# Side-chain chemistry at an antibody interface with RsfS

The site examined here on the bacterial ribosomal silencing factor RsfS poses a mixed chemical problem. One loop presents charged side chains, hydrophobic side chains and backbone hydrogen-bonding groups together, while nearby strands and helices add acidic and aromatic residues. An antibody Fv must cover the nonpolar surface without leaving buried polar groups unpaired.

Target sequence: MTSLELAQKAAAILDNKKADELKVLGIRELSVLADYFVLATGTSSTHVKALADELEFQLKETGTMPDHVEGYRSNSWILLDYGHVVIHVFTAEARRFYDLDRLWQDAENIELNFLSKAE

Starting Fv: VH: EVQLVQSGAEVKKPGESLKISCKGSGYTFTDFQIGWVRQMPGKGLEWMGIIDPSDSFIRYSPSFQGQVTISADKSITTAYLQWSSLKASDTAMYYCARFPFFFRQAGSLLWGQGTLVTVSS VL: DIVMTQTPLSSPVTLGQPASISCRSSQSLVLFETTSILSWLQQRPGQPPRLLIYEASNRASGVPDRFSGSGAGTDFTLKISRVEAEDVGVYYCMQDLKLPITFGGGTKVEIK

Predicted complex (target, then binder):
Amino acid sequence: MTSLELAQKAAAILDNKKADELKVLGIRELSVLADYFVLATGTSSTHVKALADELEFQLKETGTMPDHVEGYRSNSWILLDYGHVVIHVFTAEARRFYDLDRLWQDAENIELNFLSKAE
Amino acid sequence: EVQLVQSGAEVKKPGESLKISCKGSGYTFTDFQIGWVRQMPGKGLEWMGIIDPSDSFIRYSPSFQGQVTISADKSITTAYLQWSSLKASDTAMYYCARFPFFFRQAGSLLWGQGTLVTVSS
Amino acid sequence: DIVMTQTPLSSPVTLGQPASISCRSSQSLVLFETTSILSWLQQRPGQPPRLLIYEASNRASGVPDRFSGSGAGTDFTLKISRVEAEDVGVYYCMQDLKLPITFGGGTKVEIK
């Protein structure tokens, strides 16, 4: 599975579980640290945890394991590191405070039309 | 043992072409990125650019864009740095380095031994 | 481009005494609130650079514990608690948070 395919699959899982403000950012032109960031917002810390848990579960079912996970203590921002793809699930408050959208505002937004239907 | 082994020192004249190499061994070559760094005599370090060998995606420093060509051949686990027409100001030590992706590879930055390029008439 | 500024340029130190090297970045190097993407490199005379510290404070494998890194955001420090003869060389800070990757100007540590 390519890094783009992984990012798209992660986005699809999060969308199916009702994440808000879903974005996939292409990072390769701006940093050597990753190829893609996937950003999502949960409605509460409980929803953030549920999104992260479901994401880990479904990716594990396909043989994909995270290298590193942070944030399960507070569940206001959970980071799941899959190497080339780093996934961030926030509460709305955490999303606004840390403002990764602004820090990486020059990144390519990968279109999400793949989520809703075969085109 | 994980290592990056660079090609030997080069003595060239202005206007000549040159291609130097960096061979990675002891790890999965396509899992990491290879960057090139210049060190002019008595000077500091300058990042020139970086390649992901898995798909040959390249990013150049603005200072070196159009001045050199970076490439890789993943079948022989080798990255390259190339000049079409050398200048005397290209005289420097050139290092390749294996740059880590995020948390997964933190602390895995590794340097080749360097290739001295001397350009003189 | 993120500009990395090191001081001092040269640090002559009596053997067995501490050394301290400063690095300042023109932009915050913080990623995800708590992690600063700042590395320290050592270049001994005639040798390639060697990774000493990554993420501001983590020692790389095989690096003696007399080397320590501290700081966050834009201000970082490398300390050598007791300088040994083998510590002679040039030390660089480096950021790889954003392209282009940039280095400090270097600090020469030498025994006086």

Numbering is sequential along each chain. All structures and outcomes described here come from computational prediction of the interface, and none is measured. Each mutant is compared with the current lead, initially the starting Fv.

## Heavy-chain F57->L

Per the model, F57->L probably lowers affinity for the target. Both side chains at this CDR-H2 position rest against target R28, but leucine lacks an aromatic face, which may suit arginine's flat, charged group better. Contacts also shift elsewhere, so that explanation is tentative. Phenylalanine stays.

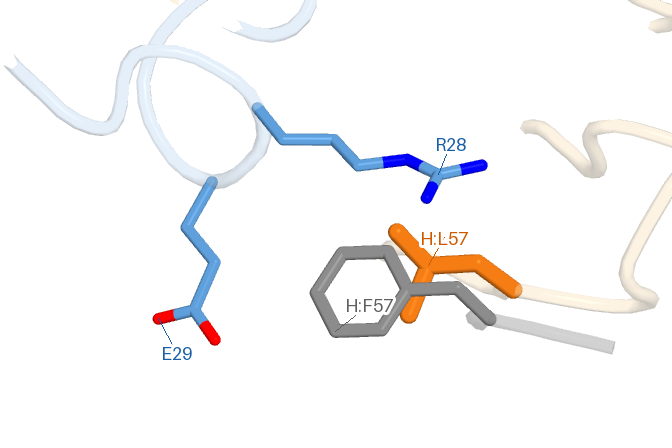
Heavy-chain F57->L beside target R28 and E29, with the old side chain gray, the new one orange and target residues blue. Dashes in these pictures mark polar contacts in a single prediction; the text follows the consensus of the predictions, so the two can differ.

## Heavy-chain R59->N

If R59->N is engineered into this binder, the target is expected to find it an essentially unchanged partner. Asparagine keeps this CDR-H2 position's hydrogen bond to the backbone of target R28, suggesting that the positive charge is dispensable. Light-chain K98 loses its bond to the backbone of target L103. The mutation is not retained.

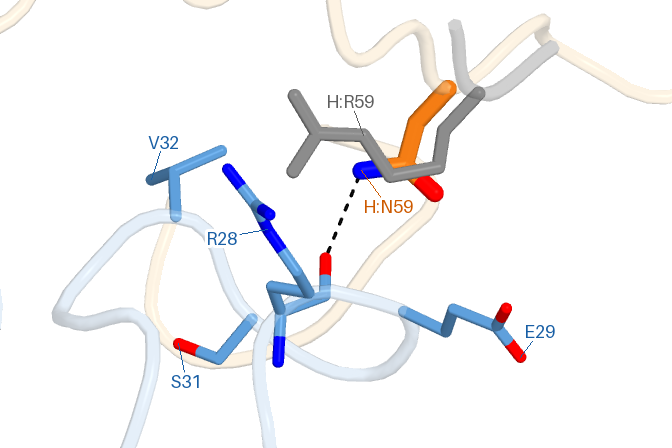
Heavy-chain R59->N with target R28, E29, S31 and V32.

## Light-chain L97->Y

Taken on its own, L97->Y appears binding-neutral in the model. In CDR-L3, either residue lies against target W104 and hydrogen-bonds through its backbone to target S31. Tyrosine's ring seems to supply equivalent nonpolar surface, and leucine stays.

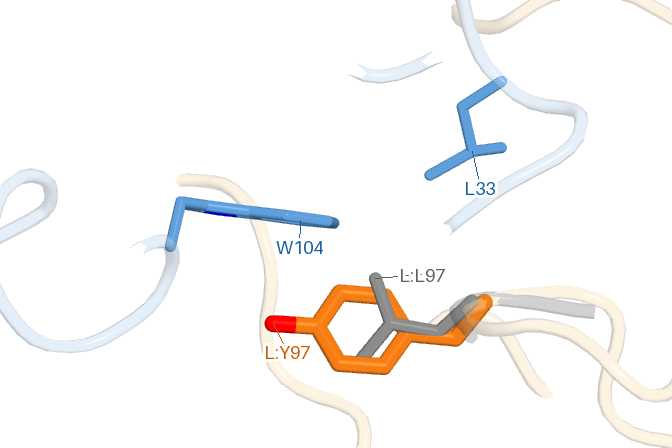
Light-chain L97->Y with target L33 and W104.

## Heavy-chain F102->T

Engineered into the current lead, the F102->T mutation tightens predicted binding. In CDR-H3, phenylalanine touches target L33 and V86 and shares a backbone hydrogen bond with L33. Threonine gives these up and meets target G83 instead. A smaller residue may let the loop settle more comfortably, although the contacts alone do not explain the gain. This mutant becomes the current lead.

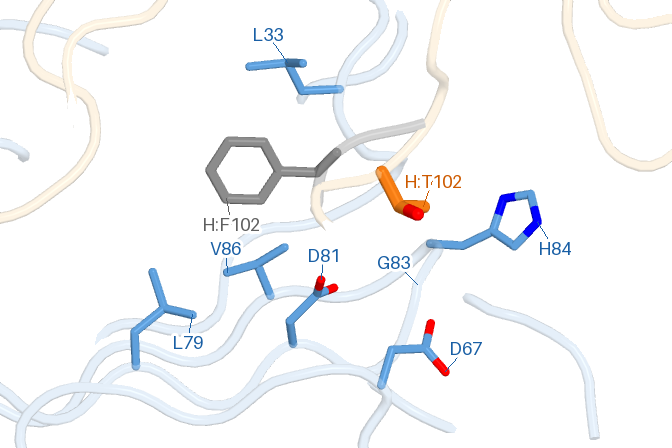
Heavy-chain F102->T among target residues including L33, G83 and V86.

## Heavy-chain D55->W

Per the model, D55->W probably lowers affinity sharply. The CDR-H2 aspartate forms a salt bridge with target R28, whereas tryptophan only leans against it. Heavy-chain D52 also loses its salt bridge to R28. Depriving the arginine of both acidic partners plausibly accounts for the large penalty, and aspartate stays.

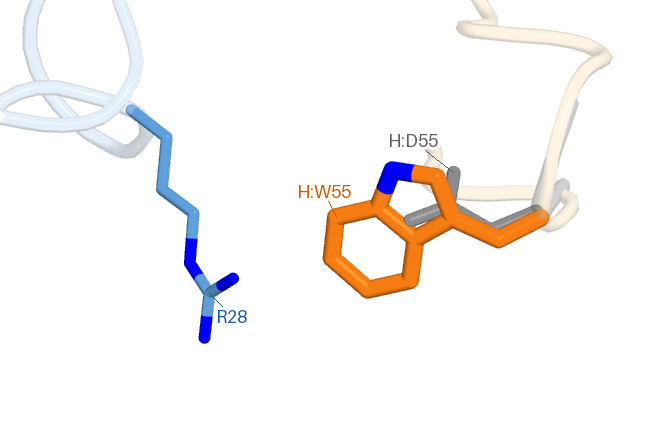
Heavy-chain D55->W beside target R28.

## Light-chain L99->Q

If L99->Q is introduced, the target is predicted to find the Fv a looser partner. This CDR-L3 leucine covers target L30, S31 and V32 and pairs with the L30 backbone. Glutamine keeps both L30 interactions, touches target E29 and hydrogen-bonds to the backbones of target R28 and E29, but leaves S31 and V32. Although other binder residues pick up V32, the new polar bonds apparently do not repay the loss of leucine's hydrophobic surface. The mutation is dropped.

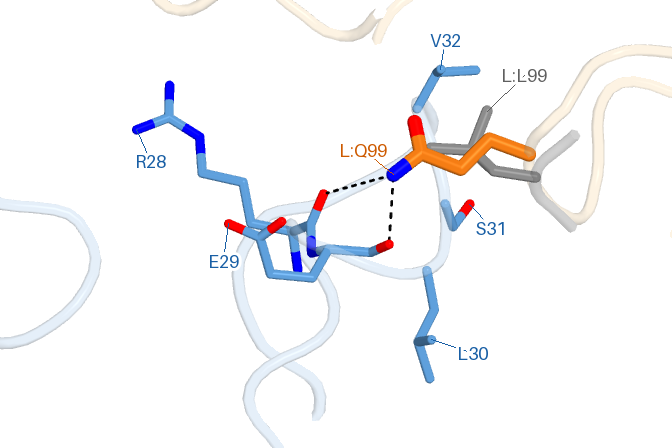
Light-chain L99->Q along target residues R28 to V32.

## Light-chain K98->M

Taken on its own, K98->M appears neutral for computed binding. The CDR-L3 lysine contacts target W104 and hydrogen-bonds to the backbone of target L103, while methionine makes nonpolar contact with both. Elsewhere, light-chain L31 reaches target L33 and heavy-chain T102 leaves target G83. These exchanges seem to balance, and lysine stays.

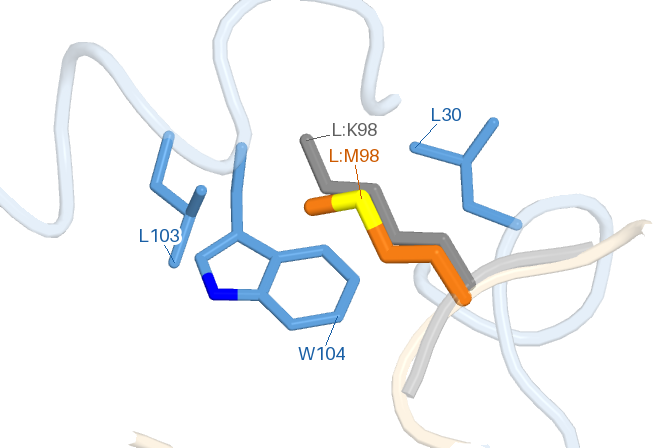
Light-chain K98->M with target L30, L103 and W104.

## Heavy-chain F101->S

Engineered into the current lead, the F101->S mutation is predicted to tighten binding. Phenylalanine rests on target H84, whereas serine only grazes the target. Its CDR-H3 neighbors change too: heavy-chain P100 meets target L33 and T102 meets target H84, although F103 loses target L79. Heavy-chain R59 also gains contact with target E29. The benefit may therefore be indirect, with reduced bulk letting other residues approach. Serine is carried forward alongside T102.

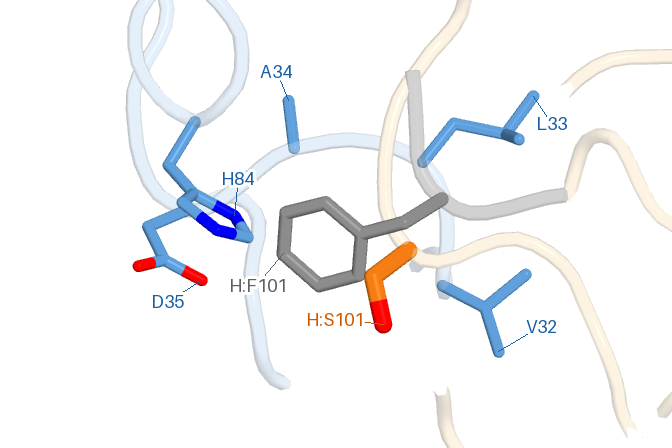
Heavy-chain F101->S with target V32, L33, A34, D35 and H84.

## Heavy-chain F103->I

Per the model, F103->I probably boosts affinity. In the current lead, this CDR-H3 phenylalanine contacts target D81. Isoleucine keeps that contact and adds target V86, suggesting that a compact, branched side chain fits these strands better than a ring. The mutation joins the current lead.

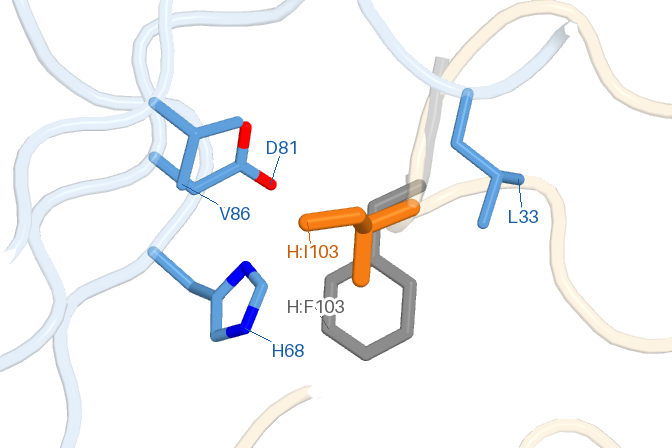
Heavy-chain F103->I with target L33, H68, D81 and V86.

## Heavy-chain P100->L

If P100->L is engineered into CDR-H3, the target is expected to bind the Fv about as tightly as before. Proline touches target L33, and leucine extends to target V32 as well. Light-chain I37, however, loses its contact with L33, which may cancel the gain. Proline stays.

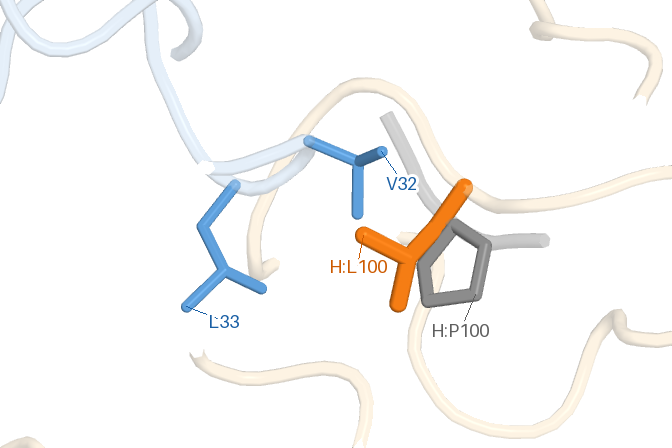
Heavy-chain P100->L beside target V32 and L33.

## Light-chain L99->W

Taken on its own, L99->W appears to strongly disfavor binding in the model. Tryptophan keeps leucine's contacts with target L30 and S31, adds E29 and V32, and hydrogen-bonds to the backbone of target R28. Heavy-chain R59 loses its own bond to that backbone and forms a salt bridge with E29, while heavy-chain P100 leaves target L33. The bulky indole may gain its contacts by disturbing the surrounding fit. Leucine stays.

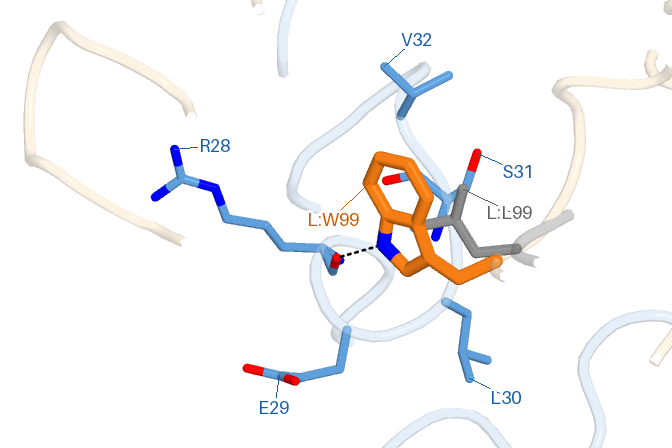
Light-chain L99->W along target residues R28 to V32.

## Light-chain E33->Y

Engineered into the current lead, the E33->Y mutation roughly preserves predicted binding. The CDR-L1 glutamate touches target W77. Tyrosine keeps this contact, reaches target Y98, and hydrogen-bonds to target S74, S76 and the W77 backbone. The richer contacts bring no clear benefit, perhaps because the new bonds merely replace bonds to water. Glutamate stays.

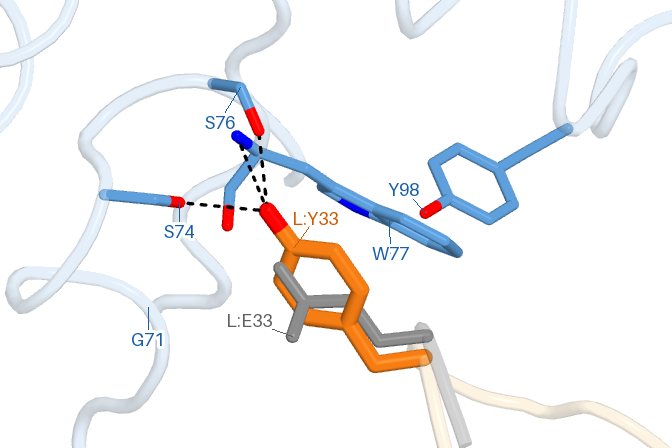
Light-chain E33->Y with target G71, S74, S76, W77 and Y98.

## Light-chain L97->D

Per the model, L97->D probably lowers affinity. The backbone hydrogen bond to target S31 survives, but contact with target W104 disappears. Since leucine and tyrosine both reach that indole and fare alike, aspartate is probably too short and polar for the position. It is not retained.

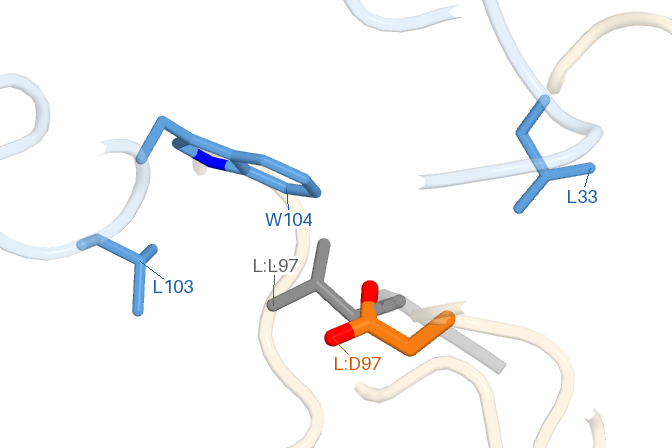
Light-chain L97->D with target L33, L103 and W104.

## Light-chain L99->I

If L99->I is introduced, the target is predicted to find the Fv much the same partner. Isoleucine preserves the backbone pairing with target L30 and the contacts with L30 and S31. It gains target V32 as heavy-chain Q33 loses its close fit against that residue. Set beside glutamine and tryptophan, this suggests a preference for medium-sized aliphatic side chains. Leucine stays.

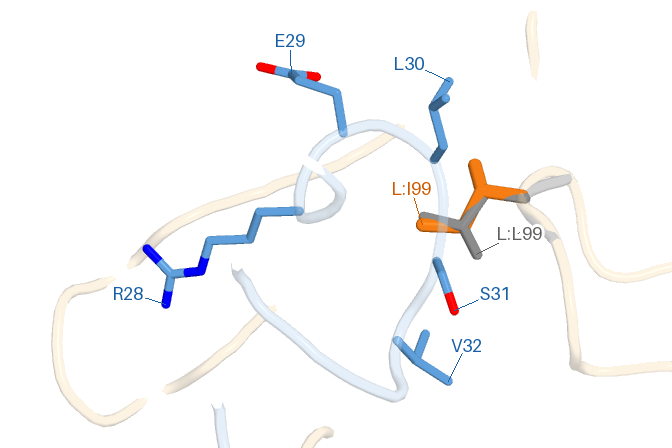
Light-chain L99->I along target residues R28 to V32.

## Light-chain D96->S

Taken on its own, D96->S appears binding-neutral in the prediction. Both residues at this CDR-L3 position only brush target S31, V32 and L33, which may explain why removing the charge matters little. Heavy-chain P100 loses contact with target L33 at no evident cost. Aspartate stays.

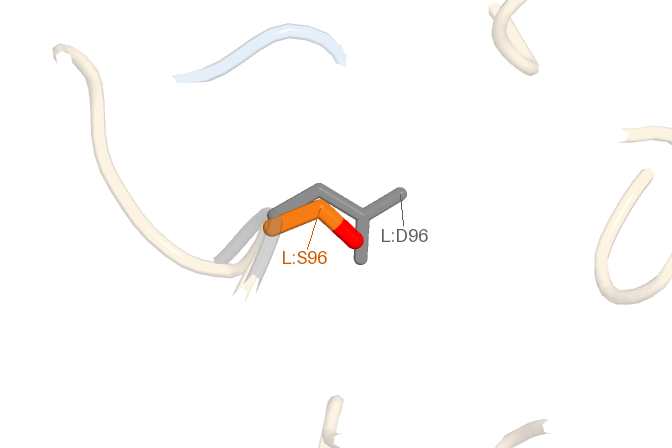
Light-chain D96->S, with no target residue near enough to be drawn.

## The resulting design

The best design in the series carries heavy-chain F101->S + F102->T + F103->I. Its predicted binding is far better than that of the starting Fv, and its interface is modelled with confidence.

Final Fv: VH: EVQLVQSGAEVKKPGESLKISCKGSGYTFTDFQIGWVRQMPGKGLEWMGIIDPSDSFIRYSPSFQGQVTISADKSITTAYLQWSSLKASDTAMYYCARFPSTIRQAGSLLWGQGTLVTVSS VL: DIVMTQTPLSSPVTLGQPASISCRSSQSLVLFETTSILSWLQQRPGQPPRLLIYEASNRASGVPDRFSGSGAGTDFTLKISRVEAEDVGVYYCMQDLKLPITFGGGTKVEIK

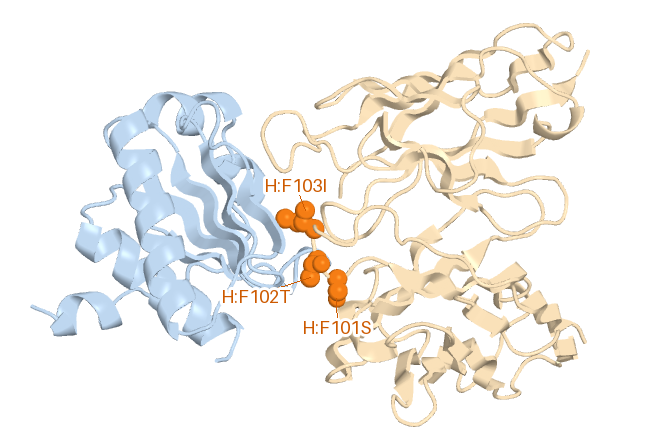
The whole final complex, with the target pale blue, the binder pale orange and the side chains that differ from the start as orange spheres.

## What RsfS asks of a binder

The predictions favor a binder that holds the target loop from R28 to L33 with both chains. Target R28 is best served by acidic residues at heavy-chain 52 and 55 and an aromatic ring at 57, while either arginine or asparagine at 59 can bond to its backbone. Heavy-chain Q33 and I50 meet target V32, heavy-chain R104 meets target D67, and light-chain F32 covers target W77 and L79, although no mutant tests these positions.

In the light chain, the predictions favor leucine or isoleucine at 99, and leucine or tyrosine at 97 to reach target W104. In CDR-H3, they favor small polar residues at heavy-chain 101 and 102 and a branched aliphatic residue at 103 over consecutive phenylalanines.

They disfavor breaking the salt bridges to target R28, placing a polar or very bulky side chain at light-chain 99, and putting a short acid at light-chain 97. Extra contacts alone are a poor guide to predicted affinity, and each side chain is better judged together with its effect on its neighbors.